The site on the hydrogenase maturation peptidase HycI from a Candidatus Bathyarchaeota archaeon posed a mixed chemical problem. Its largely helical surface set aliphatic and aromatic side chains right beside charged ones of both signs. A binder had to cover the greasy parts while giving the neighbouring charges suitable partners.

Target sequence: MNWEDGDLRSALRSWLRGAERVVVAGIGSPLRRDDYIGVKIVKDLENLRALPRDRILLIECGTVPENFTKTIGNFKPTHILLIDAALLNLPPGSTRLIKPDEIGGIAVSTHTLPLNILCRYLTEVTNAKIALLGVQPKDISLGEGMSEELTKTAARLERLIMDILSML

Starting nanobody (VHH) sequence: EVQLVESGGGLVQAGGSLRLSCAASGSTYPRVYKRWYRQAPGKQRELVASILLDTNTYYVDSVKGRFTISRDNAENTLYLQMNSLKPEDTAVYYCWDIVLEGGERDYWGQGTQVTVSS

A model of the two together, with the target as the first chain:
């Protein structure tokens, strides 16, 4: 879905149509600045304790999402939302919902396993719909702490995700 | 260039066992995602099992509990242990590998025949 023609909220609602069981998996490193954003969002959602846990599984994957494929499969999701920093060639904080067949041309994870391969595997294990919520970072150098831009983006995305997923 | 060669097929009675091997040669690029497929006469090729890295395994329902996929990185070989074989497991079995070097490219073996007699 190309949202230069639409809005992120509308894209997420459309992708989640028919959702019954949703995994939200945060990918990233707390040691690489804005690369932390996926984990930060999921951690904050866990701490708010406002989402229905019988239908929504939140996972902090860190840099090894491939270690959670069994946990994800056992949950039997209808949808899997991956959250990660992505190099979109857009201003910092820009966010896109990226389907698996679009990942190779838009964003590439810096982790040990290419994200498109992980998505192929998860699809065959779960038969779930999978999407990447990719966020353009400002700074992914070694170090702790996200940029102000991505801290604000994380807060905005947390509210958006909460609003949409609480309506399941 | 990656070359895949299957072996270990043959004729076996129902209830028996076979172990298929797939030797890979060529590229030194890590091959992290591997599959076994099979094709019965007159049917489309279907997935049987897959392995991601060393420990993430998946099996289609019809073989779950009977088949085991594994790999030996030192010998660069993929295995499929097939136990409690049934006539409906009769097919040509193919190994599949994906190489990410310079873009995604799938590689297929030539196949090995498995025939399970009643």
């Amino acid at each position: 879905m190309n949202w230069e023609d639409g809005d992120l909220r509308s894209a997420l609602r459309s992708w989640l149509r028919g959702a019954e069981r949703v995994v939200v998996a945060g990918i990233g490193s707390p040691l690489r600045r804005d690369d932390y954003i996926g984990v930060k969002i999921v951690k904050d959602l866990e701490n708010l304790r406002a989402l229905p846990r019988d239908r929504i599984l939140l996972i902090e994957c860190g840099t090894v999402p491939e270690n959670f494929t069994k946990t994800i499969g056992n949950f039997k999701p209808t949808h899997i939302l991956l959250i990660d920093a992505a190099l979109l060639n857009l201003p910092p904080g820009s966010t896109r919902l990226i389907k698996p067949d679009e990942i190779g041309g838009i964003a590439v994870s810096t982790h040990t396993l290419p994200l498109n391969i992980l998505c192929r595997y998860l699809t065959e294990v779960t038969n779930a719909k999978i999407a990447l919520l990719g966020v353009q970072p400002k700074d992914i150098s070694l170090g702790e702490g996200m940029s102000e831009e991505l801290t604000k983006t994380a807060a905005r995305l947390e509210r958006l995700i909460m609003d949409i997923l609480s309506m399941l | 260039e990656v070359q895949l060669v299957e072996s270990g097929g043959g004729l076996v009675q129902a209830g028996g066992s076979l172990r298929l091997s797939c030797a890979a040669s060529g590229s030194t690029y890590p091959r992290v995602y591997k599959r076994w497929y099979r094709q019965a006469p007159g049917k489309q090729r279907e997935l049987v099992a897959s392995i991601l890295l060393d420990t993430n395994t998946y099996y289609v329902d019809s073989v779950k509990g009977r088949f085991t996929i594994s790999r030996d990185n030192a010998e660069n070989t993929l295995y499929l242990q097939m136990n409690s074989l049934k006539p409906e497991d009769t097919a040509v079995y193919y190994c599949w590998d994906i190489v990410l070097e310079g873009g995604e490219r799938d590689y297929w073996g030539q196949g090995t025949q498995v025939t399970v007699s009643s």

Residues are numbered sequentially along each chain, not by an antibody scheme. All structures and outcomes described here came from computational prediction, and none was measured at the bench.

The target offered Leu113 and Pro114 on a loop, and Glu66, Thr69, Asn116, Ile117, Leu118, Arg120, Tyr121, Glu124 and Val125 in helices. In the starting model, the nanobody's CDR1 and CDR2 gathered around target Tyr121 and Glu124, while CDR3 reached toward Pro114, Ile117 and Arg120. Each variant carried one substitution in the nanobody and was compared with its parent, the best design up to that point.

L52V, in CDR2, gave a large predicted loss. The binder's Leu52 had packed against target Leu113 and Tyr121, and with valine the complex could not be modelled with confidence. Valine is also hydrophobic, but it is shorter and branches next to the backbone, so it probably could not span the same patch. The starting design remained the parent.

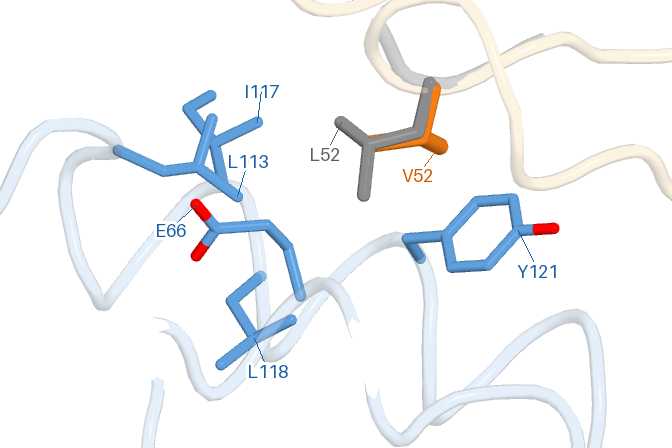
L52V overlaid on the parent's pose near target Leu113, Ile117 and Tyr121, with the old side chain in gray, the new one in orange and target residues in blue. Throughout, dashed lines are the polar contacts of just the one model drawn; only those that persist from model to model count as bonds in the text.

S50A, also in CDR2, came out as a predicted loss. Ser50 had formed a hydrogen bond with target Glu124, and the alanine variant had no dependable binding geometry. The substitution removed only a hydroxyl, which suggested that this small donor helped satisfy the carboxylate as the binder covered it.

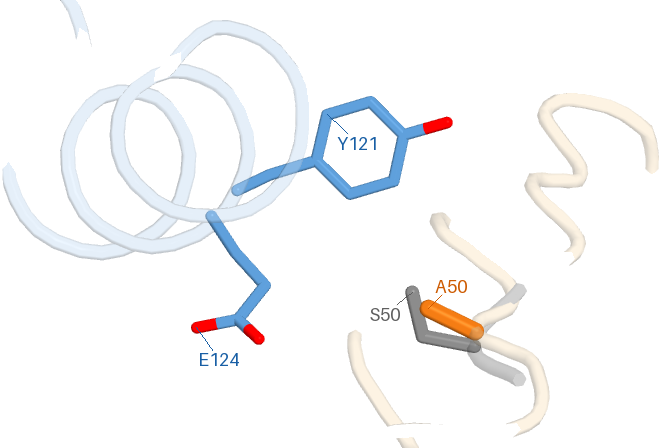
S50A beside target Tyr121 and Glu124.

For Y33K, in CDR1, the predicted loss was large. Tyr33 had done double duty, lying against target Ile117 and Tyr121 while hydrogen bonding to Glu124. Lysine could in principle pair with that glutamate, but no convincing complex emerged. A flexible chain was probably a poor replacement for the ring, and its charge may have been unwelcome near target Arg120.

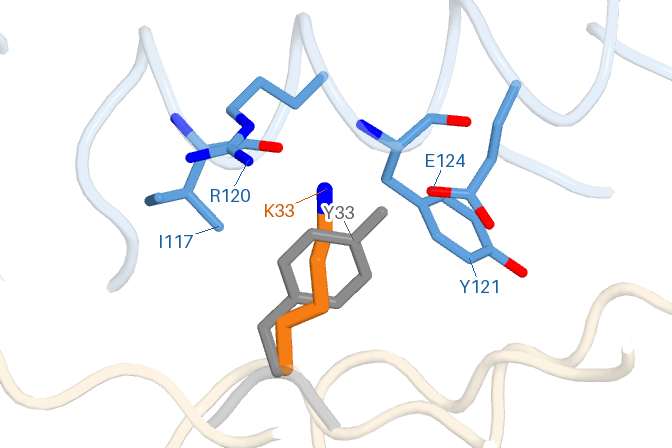
Y33K on the parent's pose, with target Ile117, Arg120, Tyr121 and Glu124.

Y58R, in CDR2, led to a steep predicted loss. The parent's Tyr58 rested on target Tyr121, Glu124 and Val125, whereas the placement of the arginine variant was uncertain. A positive charge near Glu124 was evidently not enough, perhaps because the long, mobile side chain covered this surface less well than a ring.

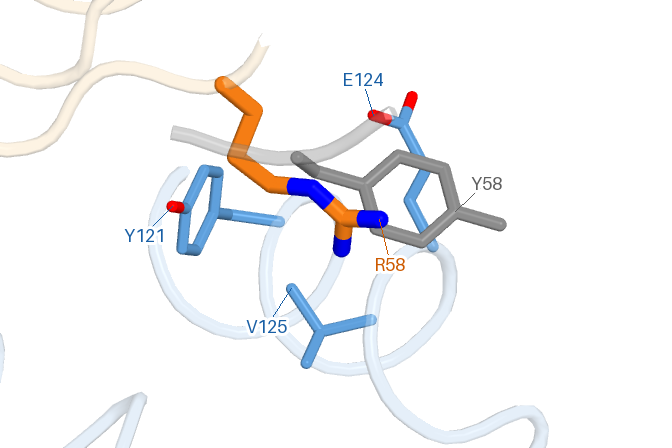
Y58R next to target Tyr121, Glu124 and Val125.

Y33Q brought a large predicted loss as well, and no reliable model of the complex. Glutamine is neutral and can donate a hydrogen bond, as Tyr33 did to target Glu124, but it lacks the broad face that had lain against Ile117 and Tyr121. The lysine result was therefore unlikely to be a matter of charge alone.

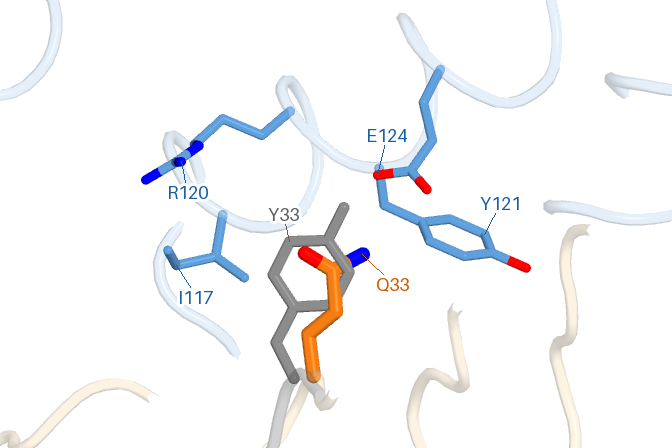
Y33Q superposed on the parent's pose among target Ile117, Arg120, Tyr121 and Glu124.

In CDR3, E104T produced a heavy predicted loss. The binder's Glu104 had formed a salt bridge with target Arg120, and the threonine variant settled into no clear orientation. Short and uncharged, threonine presumably could supply neither the reach nor the attraction of the carboxylate.

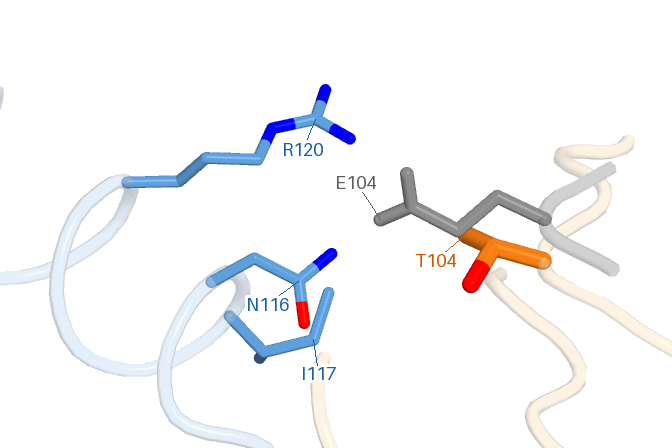
E104T on the parent's pose, near target Asn116, Ile117 and Arg120.

Y58A was another large predicted loss. Alanine removed the ring that had covered target Tyr121, Glu124 and Val125, and the modelled complex became unreliable. Together with the arginine variant, this suggested that position 58 needed a side chain that both filled the space and suited its shape.

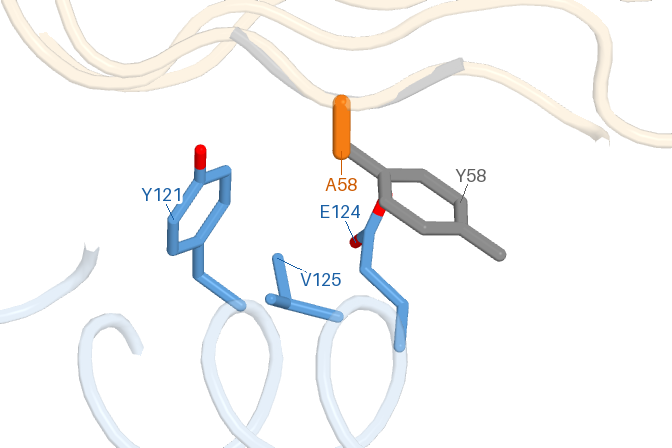
Y58A with target Tyr121, Glu124 and Val125.

W96Q, at the base of CDR3, registered a predicted loss. Trp96 had only grazed target Arg120, yet the glutamine variant could not be placed with any certainty. So light a contact did not readily explain the result. The indole may have supported the neighbouring binder side chains or the shape of the loop.

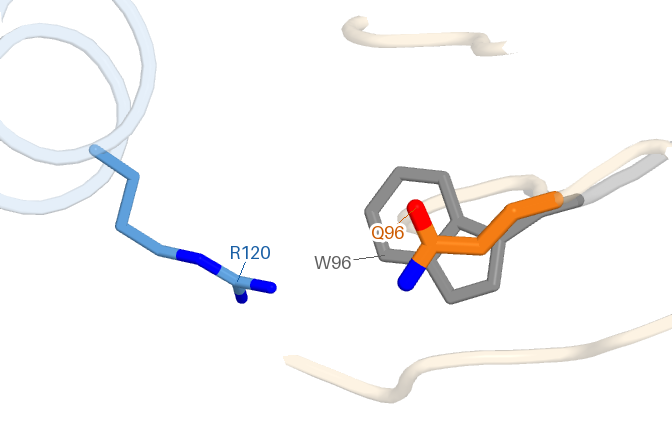
W96Q near target Arg120.

A large predicted loss followed from I98Y, also in CDR3. Ile98 had made only marginal contact with target Ile117 and Arg120, and no trustworthy arrangement was found with tyrosine. The old contacts said little about why, although a larger, rigid ring may have crowded the interface or displaced the loop.

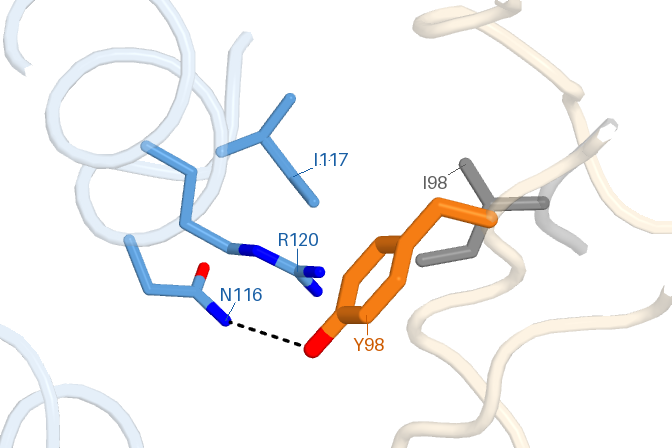
I98Y alongside target Asn116, Ile117 and Arg120.

E104H resulted in a large predicted loss, again with the binder's position unresolved. Histidine is bigger than threonine and can form hydrogen bonds, but it likewise could not keep Glu104's salt bridge to target Arg120. The shared outcome pointed to the negative charge as the useful feature in this parent.

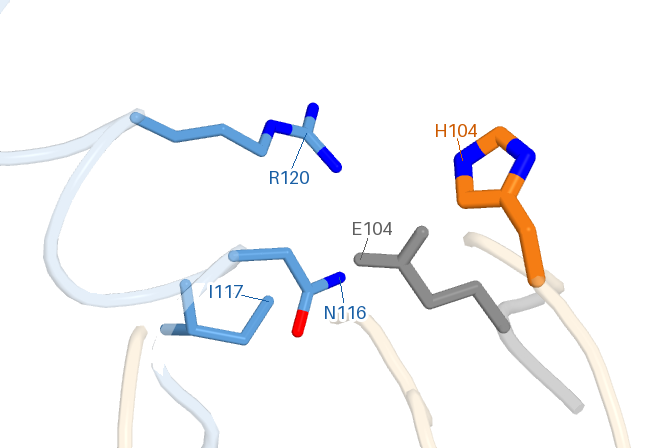
E104H overlaid on the parent's pose, with target Asn116, Ile117 and Arg120.

With R35F, in CDR1, there was a severe predicted loss. The binder's Arg35 had formed a salt bridge with target Glu124 while sitting close to the like charge of target Arg120. Phenylalanine removed both the attraction and the possible repulsion, and it yielded no credible complex. The salt bridge was probably worth more than the repulsion cost. The starting design was still the parent.

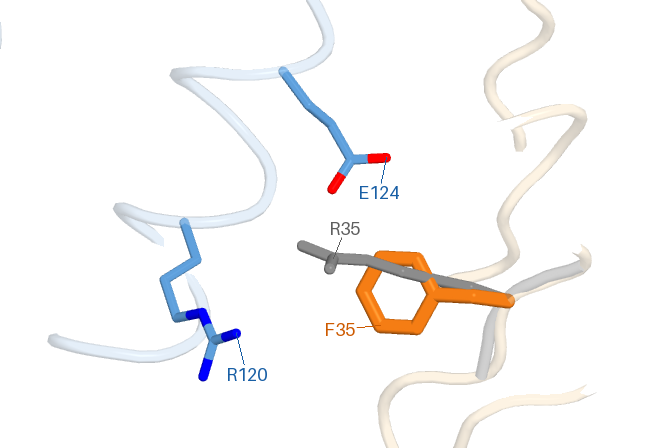
R35F on the parent's pose, facing target Arg120 and Glu124.

Y58H gave a predicted gain. His58 kept the tyrosine's packing on target Tyr121, Glu124 and Val125 and added a hydrogen bond to Glu124. Elsewhere, binder Tyr33 began to pack against target Arg120, while the backbone hydrogen bond from binder Thr57 to Tyr121 disappeared. Unlike arginine or alanine, histidine preserved a compact aromatic ring, and it apparently also placed a ring nitrogen within reach of the carboxylate. This variant became the parent.

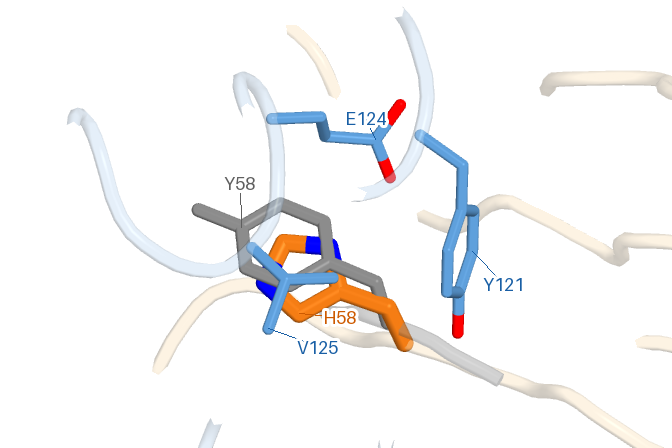
Y58H against target Tyr121, Glu124 and Val125.

K34Q, in CDR1, added a predicted gain and was carried forward with His58. Neither Lys34 nor Gln34 made persistent contact with the target, so the interface offered no direct explanation. The position lies between binder Tyr33 and Arg35, and a neutral side chain may have suited the local fold that presented them.

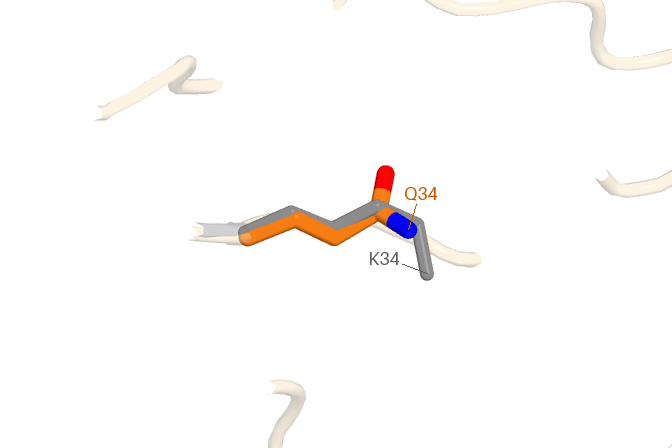
K34Q, with no target residue near enough to be drawn.

Y33L, made on this new parent, caused a large predicted loss. Leu33 still packed on target Ile117 and Tyr121, but it lacked the tyrosine's contact with Arg120 and its hydrogen bond to Glu124. The changes spread along the binder: Val32 left target Leu113, and His58 lost both its packing and its hydrogen bond with Glu124, although Ser50 picked up a contact with Tyr121. Taken with lysine and glutamine, leucine suggested that neither a donor nor a hydrophobic surface sufficed alone, and that tyrosine worked by combining them. Tyr33 was kept.

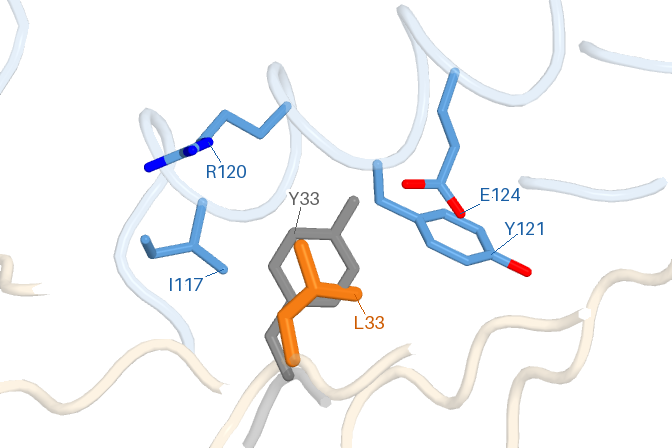
Y33L among target Ile117, Arg120, Tyr121 and Glu124.

D106E, in CDR3, yielded a predicted gain and was retained. Asp106 had a salt bridge with target Arg120 in the parent, and Glu106 formed the same pairing. The contacts therefore did not account for the difference, though the extra methylene may have let the carboxylate meet the arginine with less strain.

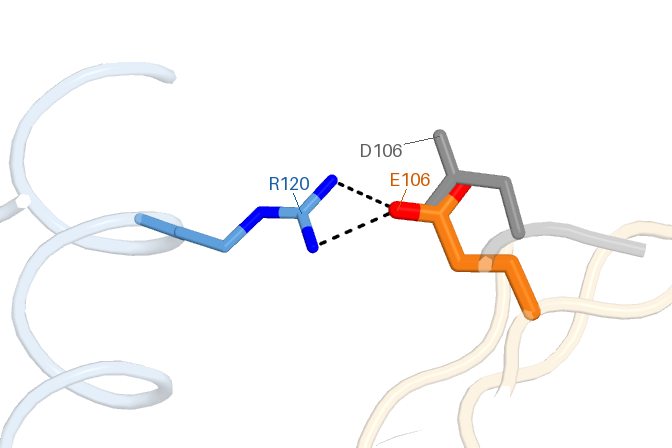
D106E with target Arg120.

The best design overall was K34Q/Y58H/D106E, which showed a large predicted gain over the start and had a confidently modelled interface.

Final sequence: EVQLVESGGGLVQAGGSLRLSCAASGSTYPRVYQRWYRQAPGKQRELVASILLDTNTHYVDSVKGRFTISRDNAENTLYLQMNSLKPEDTAVYYCWDIVLEGGEREYWGQGTQVTVSS

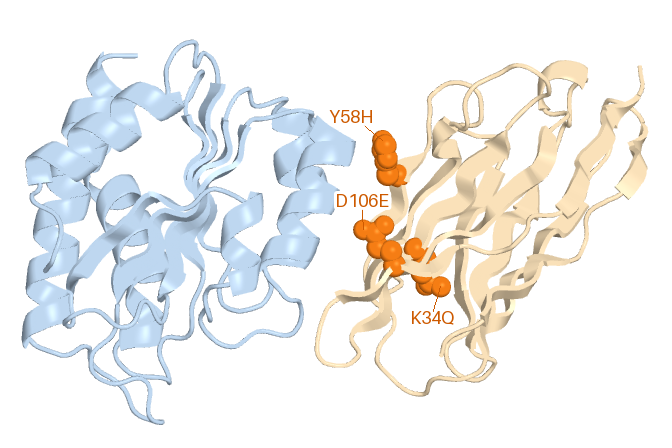
The whole final complex, with the target in pale blue, the binder in pale orange and the side chains that differ from the start as orange spheres.

In the final model, binder Glu106 held the salt bridge to target Arg120, and Trp96 packed against that arginine. Binder Glu104 instead hydrogen bonded to Asn116 and lay against Ile117. The backbone hydrogen bond from binder Thr57 to Tyr121 was present again, and Asn56 kept its hydrogen bonds to Thr69 and the backbone of Glu66. Whether the design really binds remained unknown.

Overall, the predictions favored a binder that surrounded target Glu124 with polar partners while covering Tyr121 and its hydrophobic neighbours. On the binder, that meant tyrosine at 33 for both ring and hydroxyl, arginine at 35 for the salt bridge, serine at 50 as a small donor, and a ring at 58, preferably histidine. Leucine at 52 suited target Leu113 and Tyr121. Target Arg120 called for acidic side chains in CDR3, with glutamate preferred at both 104 and 106. The models also favored keeping Trp96 and Ile98 and placing glutamine at 34, for less clear reasons. The changes they argued against were replacing the rings at 33, 58 or 96 with nonaromatic side chains, shortening Leu52, putting a bulky ring at 98, and removing a polar or charged partner of Glu124 or Arg120.